# Nanobody side chains at a mixed polar and hydrophobic site on a TIGR03792 protein

The site on this TIGR03792 family protein from Synechococcales posed a problem of mixed chemistry. Its helices and strands placed leucines and aromatic rings among glutamates and arginines, so a binder had to cover greasy surface without stranding polar groups away from water.

Target sequence: MAHATTGVAGAGARAEAGAFEFLRLRVPAEQRNCWLQAEAVGWGPWLERQQGFAGRELFWNARDTEGVLLIRWRRASDWHGLAETSLAEPQQRFEAEARRCLALPATADNPFALLGSAELLPQP

Starting nanobody sequence: EVQLVESGGGVVQPGRSLRLSCAASGFTFRKYYMHWVRQAPGKGLEWIGWISSAGYTEYNPSLKSLVTISRDDSTNTLYLQMNSLRAEDTAIYYCARSYDFYGADRFYYWGKGTLVTVSS

Every structure here was predicted, and every verdict on binding was computed from those structures rather than measured. Numbering runs sequentially along each chain, not by an antibody scheme. Each candidate was made from the running best and compared with it, and its substitutions were carried forward only where stated.

## CDR3 against the target's strands and helices

As for D105I, the binder ended up with far worse predicted binding than the starting design. In CDR3, the third binding loop, Asp105 had hydrogen-bonded to target Ser117 and rested against Leu114, although it lay near the like charge of target Glu21. Isoleucine removed both the charge and the capacity to hydrogen-bond, and no reliable complex emerged. The polar contact may have been worth more than the repulsion cost.

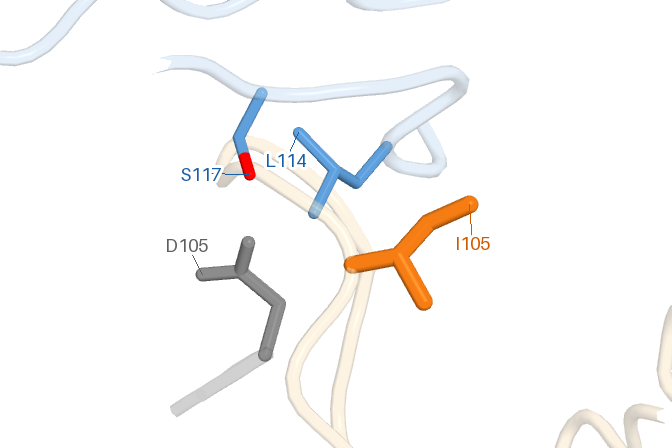
D105I is overlaid on the earlier design's pose near target Leu114 and Ser117, with the old side chain gray, the new one orange and target residues blue. These views use one predicted model apiece and draw its polar contacts as dashes; the description keeps to bonds found in a majority of the models.

Y99F pushed predicted binding upward, and this candidate became the running best. Binder Tyr99 had leaned on target Glu84 and hydrogen-bonded to it. Phenylalanine gave up that bond but touched both Glu84 and Leu87, suggesting that a plain ring suited this partly greasy helix. Elsewhere, binder Tyr56 gained a hydrogen bond to target Arg26, as did the backbone of binder Gly103 to target Glu21, while binder Asp100 lost its backbone bonds to target Asn110 and Leu114.

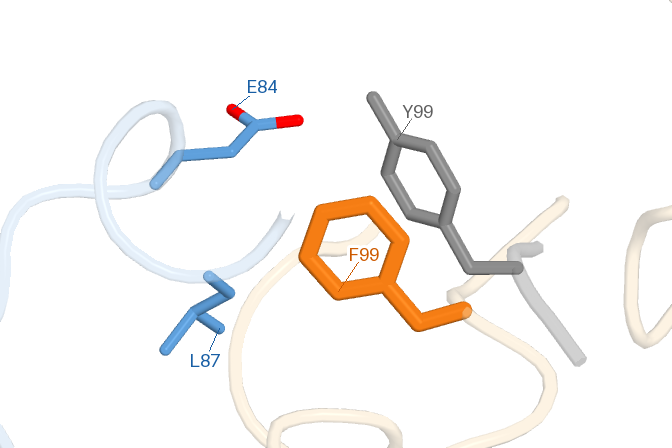
Y99F is shown with target Glu84 and Leu87.

## CDR1 and the CDR3 backbone

With R30Y and Y33W, modelled binding deteriorated sharply versus the running best. In CDR1, Arg30 had formed a salt bridge with target Asp109, and Tyr33 had lain against target Leu114. The candidate could not be placed with confidence. Either the missing charge or the bulkier ring could have been responsible.

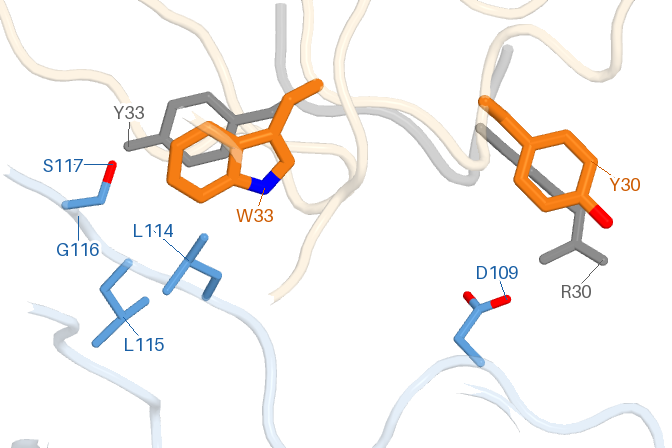
R30Y and Y33W are shown with target Asp109 and the stretch from Leu114 to Ser117.

Predicted affinity after D100N and G103Y stood far below that of the running best. Binder Asp100 had only grazed target Asn110 and Leu114, whereas Gly103 had bonded through its backbone to target Glu21. No dependable binding geometry remained. Glycine permits turns that larger residues strain, so tyrosine may have distorted the loop, although its effect was not separated from that of D100N.

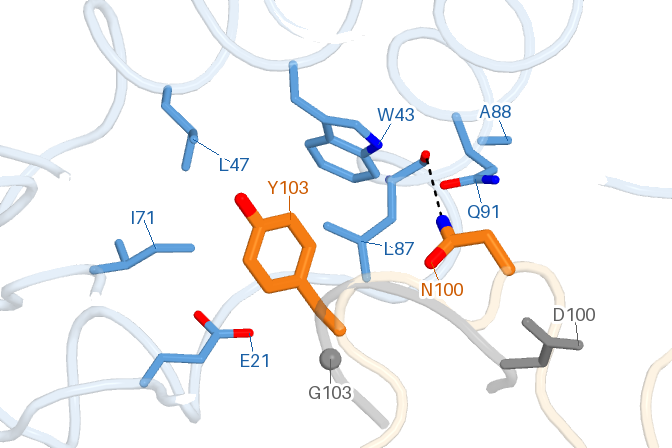
D100N and G103Y are shown amid target residues including Glu21, Trp43, Leu87 and Gln91.

## The pocket around target Glu39 and Trp43

As for F101Y with F107I, the binder was predicted to end up binding better, and both substitutions entered the running best. Binder Phe101 had touched target Trp43, Leu87 and Gln91. Tyrosine kept Trp43 and Gln91, reached target Leu23, Leu25, Glu39, Leu69 and Phe94, and hydrogen-bonded to Trp35 and Glu39. A ring with a polar tip appeared to suit a hydrophobic pocket containing polar partners.

Binder Ile107 made no lasting target contact, whereas Phe107 had covered target Glu84 and Leu87. The contacts therefore pointed toward Tyr101 as the source of the gain, but neither substitution was tested alone.

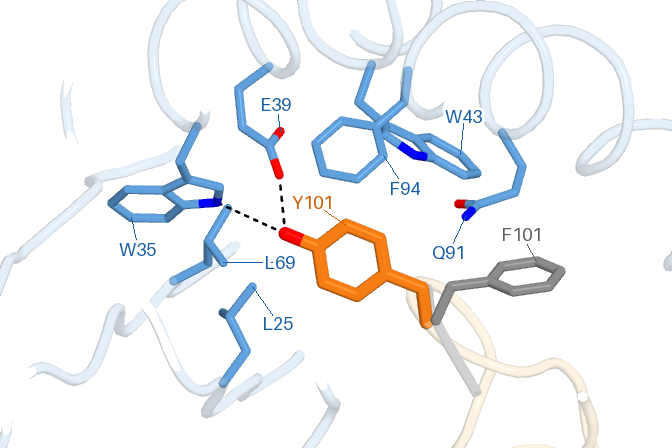
F101Y is shown with target residues including Trp35, Glu39, Trp43 and Phe94.

Y102F pushed computed binding steeply downward. Binder Tyr102 had nestled among target Leu23, Trp43, Leu47, Leu69 and Ile71 while hydrogen-bonding to Glu39 and Arg56. Removing just its hydroxyl left no convincing complex, probably because that group satisfied charged side chains that the ring helped to bury. The same chemical change had been favorable at binder position 99, so the value of a hydroxyl depended on its surroundings.

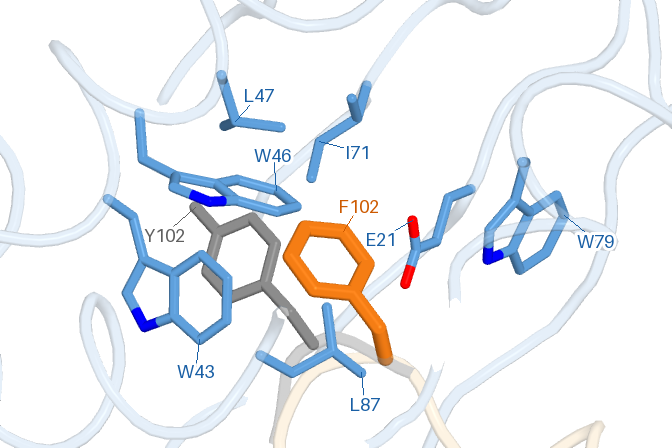
Y102F is shown with target residues including Trp43, Leu47 and Ile71.

With Y101N and R106Y, expected binding deteriorated greatly versus the running best. Binder Tyr101 had filled the pocket, and Arg106 had lain along target Trp79 and His80. The candidate had no trustworthy placement. Asparagine, though polar, was plausibly too short to reach the tyrosine's partners, but the new ring at position 106 may also have contributed.

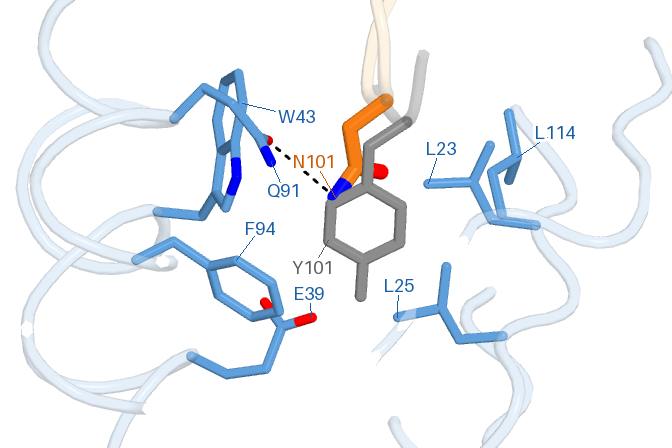
Y101N is shown with target residues including Leu25, Glu39, Trp43 and Phe94.

## The flanks at target Leu87 and Leu114

Modelled affinity after Y56R and Y108F stood below that of the running best. In CDR2, Tyr56 had covered target Ala113 and Leu115, while arginine merely brushed Ala113. In CDR3, Phe108 preserved the tyrosine's contacts with target Glu84 and Leu87. Lost CDR2 packing thus seemed the likelier cause, and new hydrogen bonds from binder Arg106 to the backbone of target Trp79 and His80 evidently did not compensate.

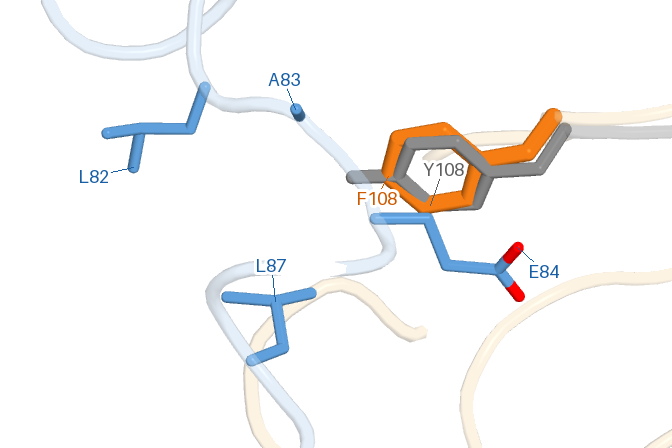
Y108F is shown with target Leu82, Ala83, Glu84 and Leu87.

As for Y33W with Y102N, the binder ended up far worse in predicted binding. The substitutions enlarged the ring beside target Leu114 and removed the ring whose hydroxyl had reached target Glu39 and Arg56. The resulting arrangement was too uncertain to interpret. Given the result for Y102F, losing binder Tyr102 could have been enough, which left the effect of Trp33 unresolved.

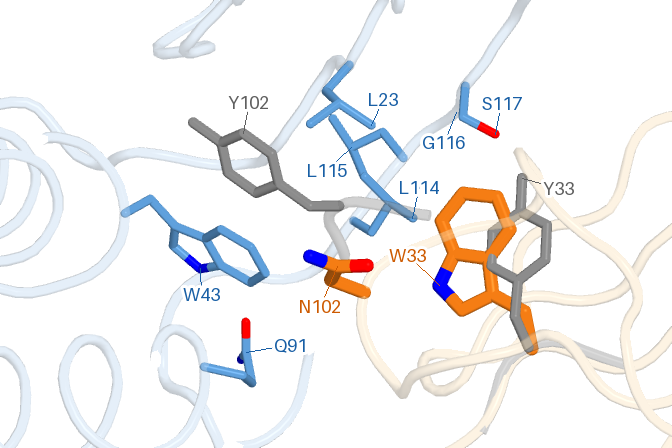
Y33W and Y102N are overlaid on the earlier design's pose near target residues including Leu23, Trp43 and Leu114.

Basically, Y108N drove predicted binding far downward. Binder Tyr108 had spanned target Glu84 and Leu87, but asparagine touched only Glu84. The salt bridge from binder Arg97 to target Glu84 also disappeared, as did the contact of binder Phe99 with target Gln91, despite some gains elsewhere. A ring at position 108 probably both covered the leucine and braced neighboring parts of CDR3.

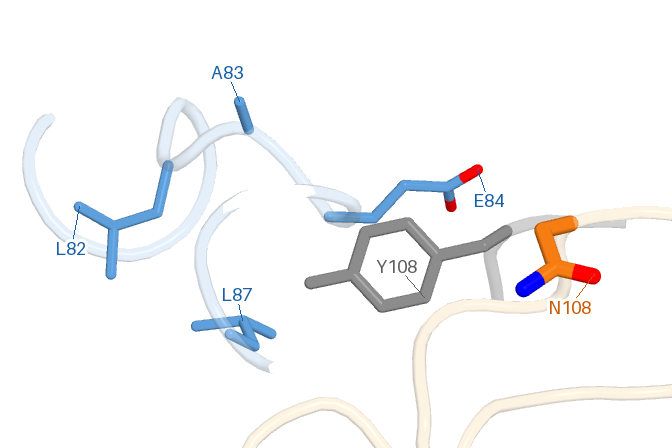
Y108N is shown with target Leu82, Ala83, Glu84 and Leu87.

With Y33E and Y56S, computed binding deteriorated severely versus the running best. These binder tyrosines had together covered target Ala113, Leu114 and Leu115, and the candidate found no well-defined position. A carboxylate and a small hydroxyl were presumably poor partners for that nonpolar stretch, although their separate costs were unknown.

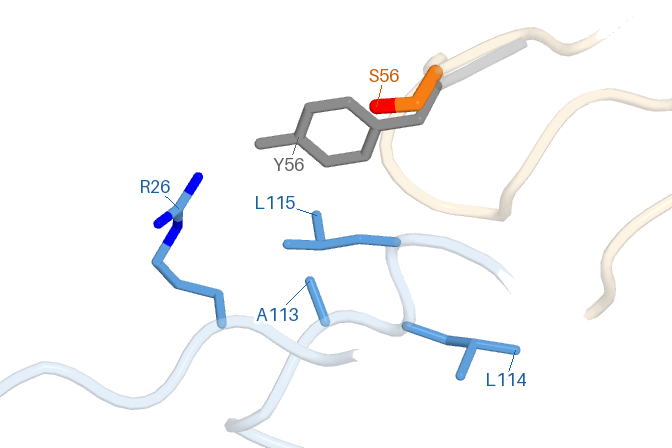
Y56S is overlaid on the earlier design's pose near target Arg26, Ala113, Leu114 and Leu115.

## The pocket and its rim at target Trp79 and His80

Expected affinity after Y56H and Y101L stood far below that of the running best. Histidine offered a smaller, more polar ring to target Ala113 and Leu115, and leucine could not reproduce the hydrogen bonds of binder Tyr101 to target Trp35 and Glu39. With no credible complex to inspect, either explanation remained possible.

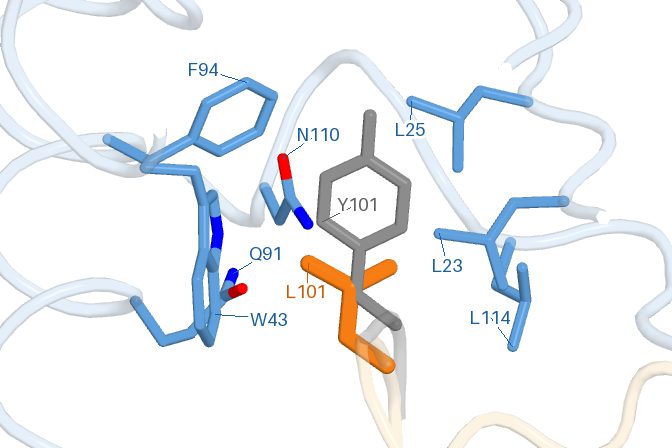
Y101L is shown with target residues including Leu23, Leu25, Trp43 and Phe94.

As for Y33T with R106I, the binder ended up with far better predicted binding, and the pair was carried into the running best. Binder Ile106 kept the arginine's contacts with target Trp79 and His80, presenting a compact, uncharged surface to those rings. Binder Thr33 only skimmed target Leu114, where tyrosine had pressed against it.

New hydrogen bonds joined binder Ser52 to the backbone of target Leu114, binder Asp105 to target Ser117, and binder Tyr108 to the backbone of target Leu82, although binder Phe99 and Tyr101 shed some packing. The smaller side chains may have let the loops settle more favorably, but the credit belonged to the pair.

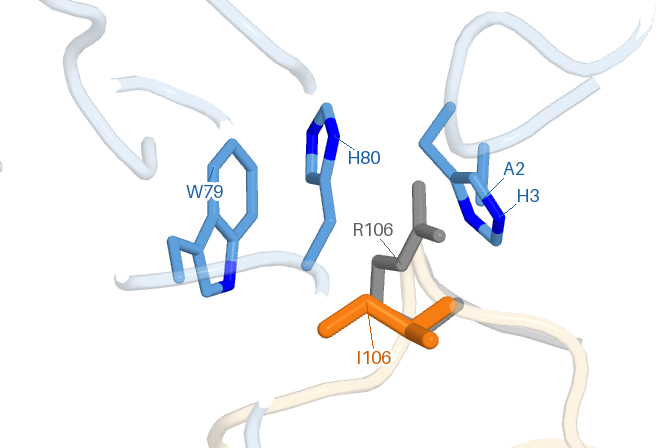
R106I is shown with target Ala2, His3, Trp79 and His80.

Y56E together with A104V pushed modelled binding far downward. Binder Tyr56 had rested on target Ala113 and Leu115, and Ala104 had scarcely reached target Leu114 and Ser117. The candidate could not be reliably positioned. A charge against nonpolar surface, or crowding from a branched side chain in CDR3, could have explained the loss.

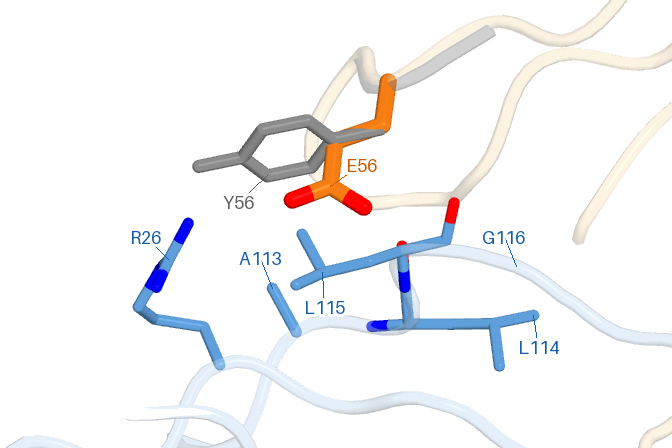
Y56E is overlaid on the earlier design's pose near target Arg26 and the stretch from Ala113 to Gly116.

With Y101K and I106H, predicted binding deteriorated versus the running best. Binder Lys101 lay against target Leu25, Phe94 and Ala113, but lost the tyrosine's hydrogen bonds and formed no salt bridge with target Glu39. Binder His106 retained target His80 and let go of Trp79. Both positions appeared to fit less completely, and the bond from binder Asp105 to target Ser117 was lost as well.

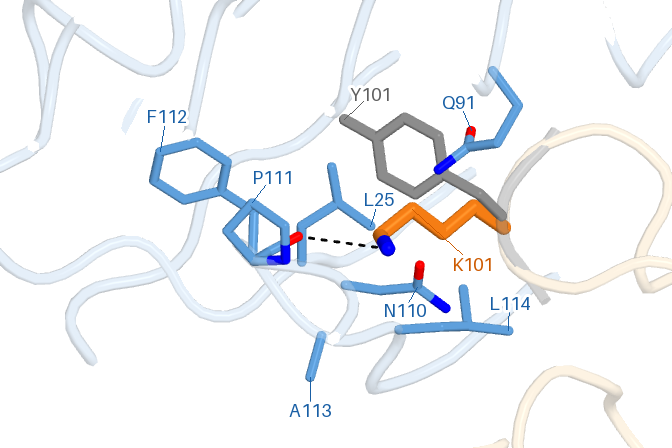
Y101K is shown with target residues including Leu25, Gln91 and Ala113.

## The strand at target Ser117 and the loop at Asp109

Computed affinity after F99S and A104W stood far below that of the running best. Binder Phe99 had contacted target Trp43, Leu87 and Gln91, whereas serine hardly reached Leu87. Binder Trp104 engaged much more than alanine had, touching target Leu23, Trp79, Ser117 and Ala118, but binder Asp105 lost its bond to Ser117. The added bulk apparently either failed to repay the missing ring or did harm itself.

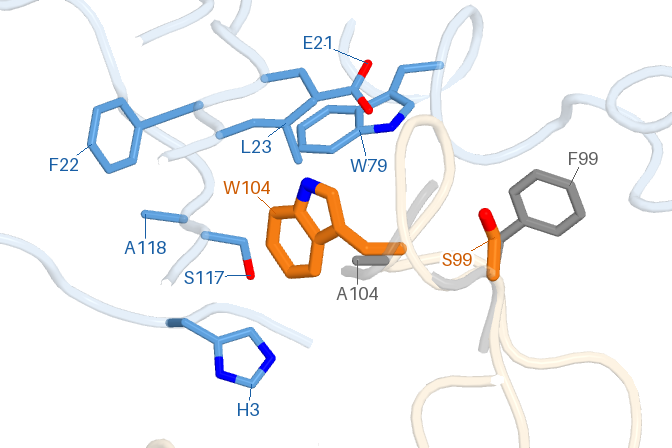
F99S and A104W are shown with target residues including Leu23, Trp79, Ser117 and Ala118.

As for D100P with A104P, the binder was predicted to end up binding far worse. Binder Pro100, like the aspartate, made only glancing contact with target Leu114, while Pro104 gained packing against target Leu23, Leu114 and Ser117. Binder Asp105 lost its contact with target Trp79 and its bond to the Glu119 backbone. These mixed changes did not explain so large a drop, though the prolines may have strained the loop.

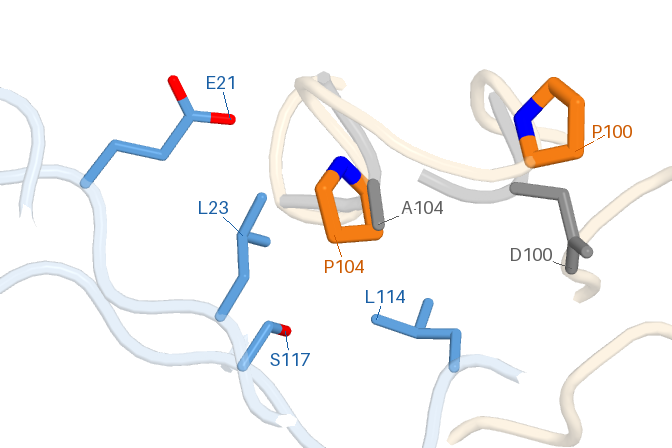
D100P and A104P are shown with target Glu21, Leu23, Leu114 and Ser117.

R30E sent expected binding sharply downward. Binder Arg30 had paired with target Asp109, and glutamate held no stable contact with the target. Although binder Tyr101 regained some packing, reversing the charge most likely turned a useful attraction into repulsion.

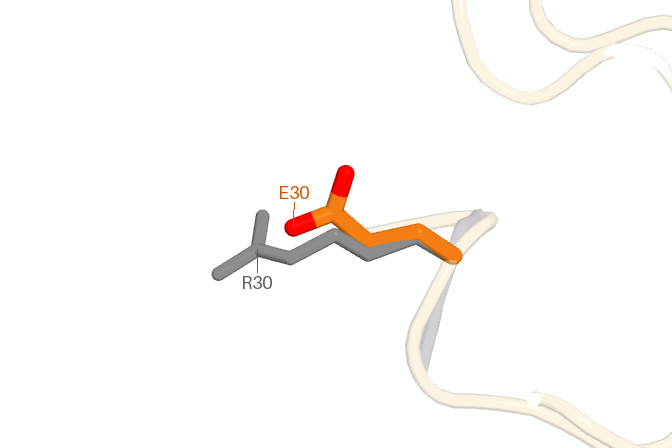
R30E is shown with the old binder overlaid on the new pose and no target residue near enough to draw.

## The whole interface

The best design overall was the candidate that added Y33T and R106I to Y99F, F101Y and F107I. Its predicted binding was far better than that of the starting nanobody, and its interface was modelled with confidence.

Best design sequence: EVQLVESGGGVVQPGRSLRLSCAASGFTFRKYTMHWVRQAPGKGLEWIGWISSAGYTEYNPSLKSLVTISRDDSTNTLYLQMNSLRAEDTAIYYCARSFDYYGADIIYYWGKGTLVTVSS

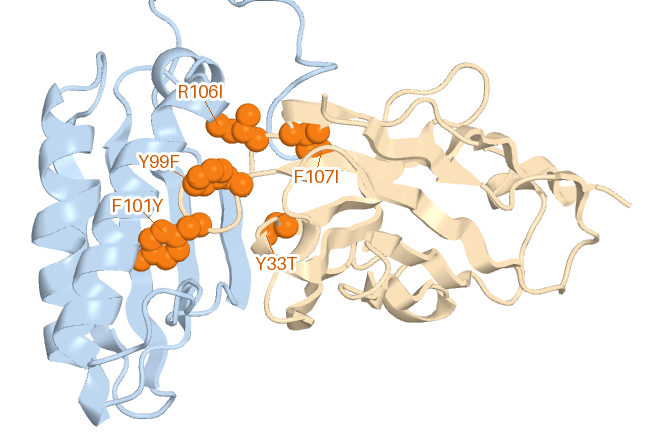
The whole final complex is shown with the target pale blue, the binder pale orange and the side chains that differ from the start as orange spheres.

The predictions favored an aromatic CDR3 with hydroxyls placed where the target offered partners. Binder Tyr101 and Tyr102 carried the center, burying their rings around target Trp43 while hydrogen-bonding to Glu39 and, respectively, Trp35 and Arg56. Beside them, the models preferred phenylalanine at binder position 99 and a ring at 108, both against target Leu87. Around the edge they favored a positive Arg30 facing target Asp109, a hydrogen-bonding Asp105 facing target Ser117, and Thr33 combined with a nonpolar Ile106, the latter against target Trp79 and His80. Binder Tyr56 seemed worth keeping over target Ala113 and Leu115, although it was only ever replaced alongside another substitution.

The clearest changes to avoid, each tested alone, were removing the hydroxyl at binder position 102, replacing the ring at 108 with asparagine, putting isoleucine at 105 and reversing the charge at 30. On the weaker evidence of paired substitutions, the predictions also disfavored nonaromatic residues at 99 and 101, tryptophan at 33, replacement of Asp100, and added bulk or rigidity at Gly103 and Ala104, even where that brought new contacts.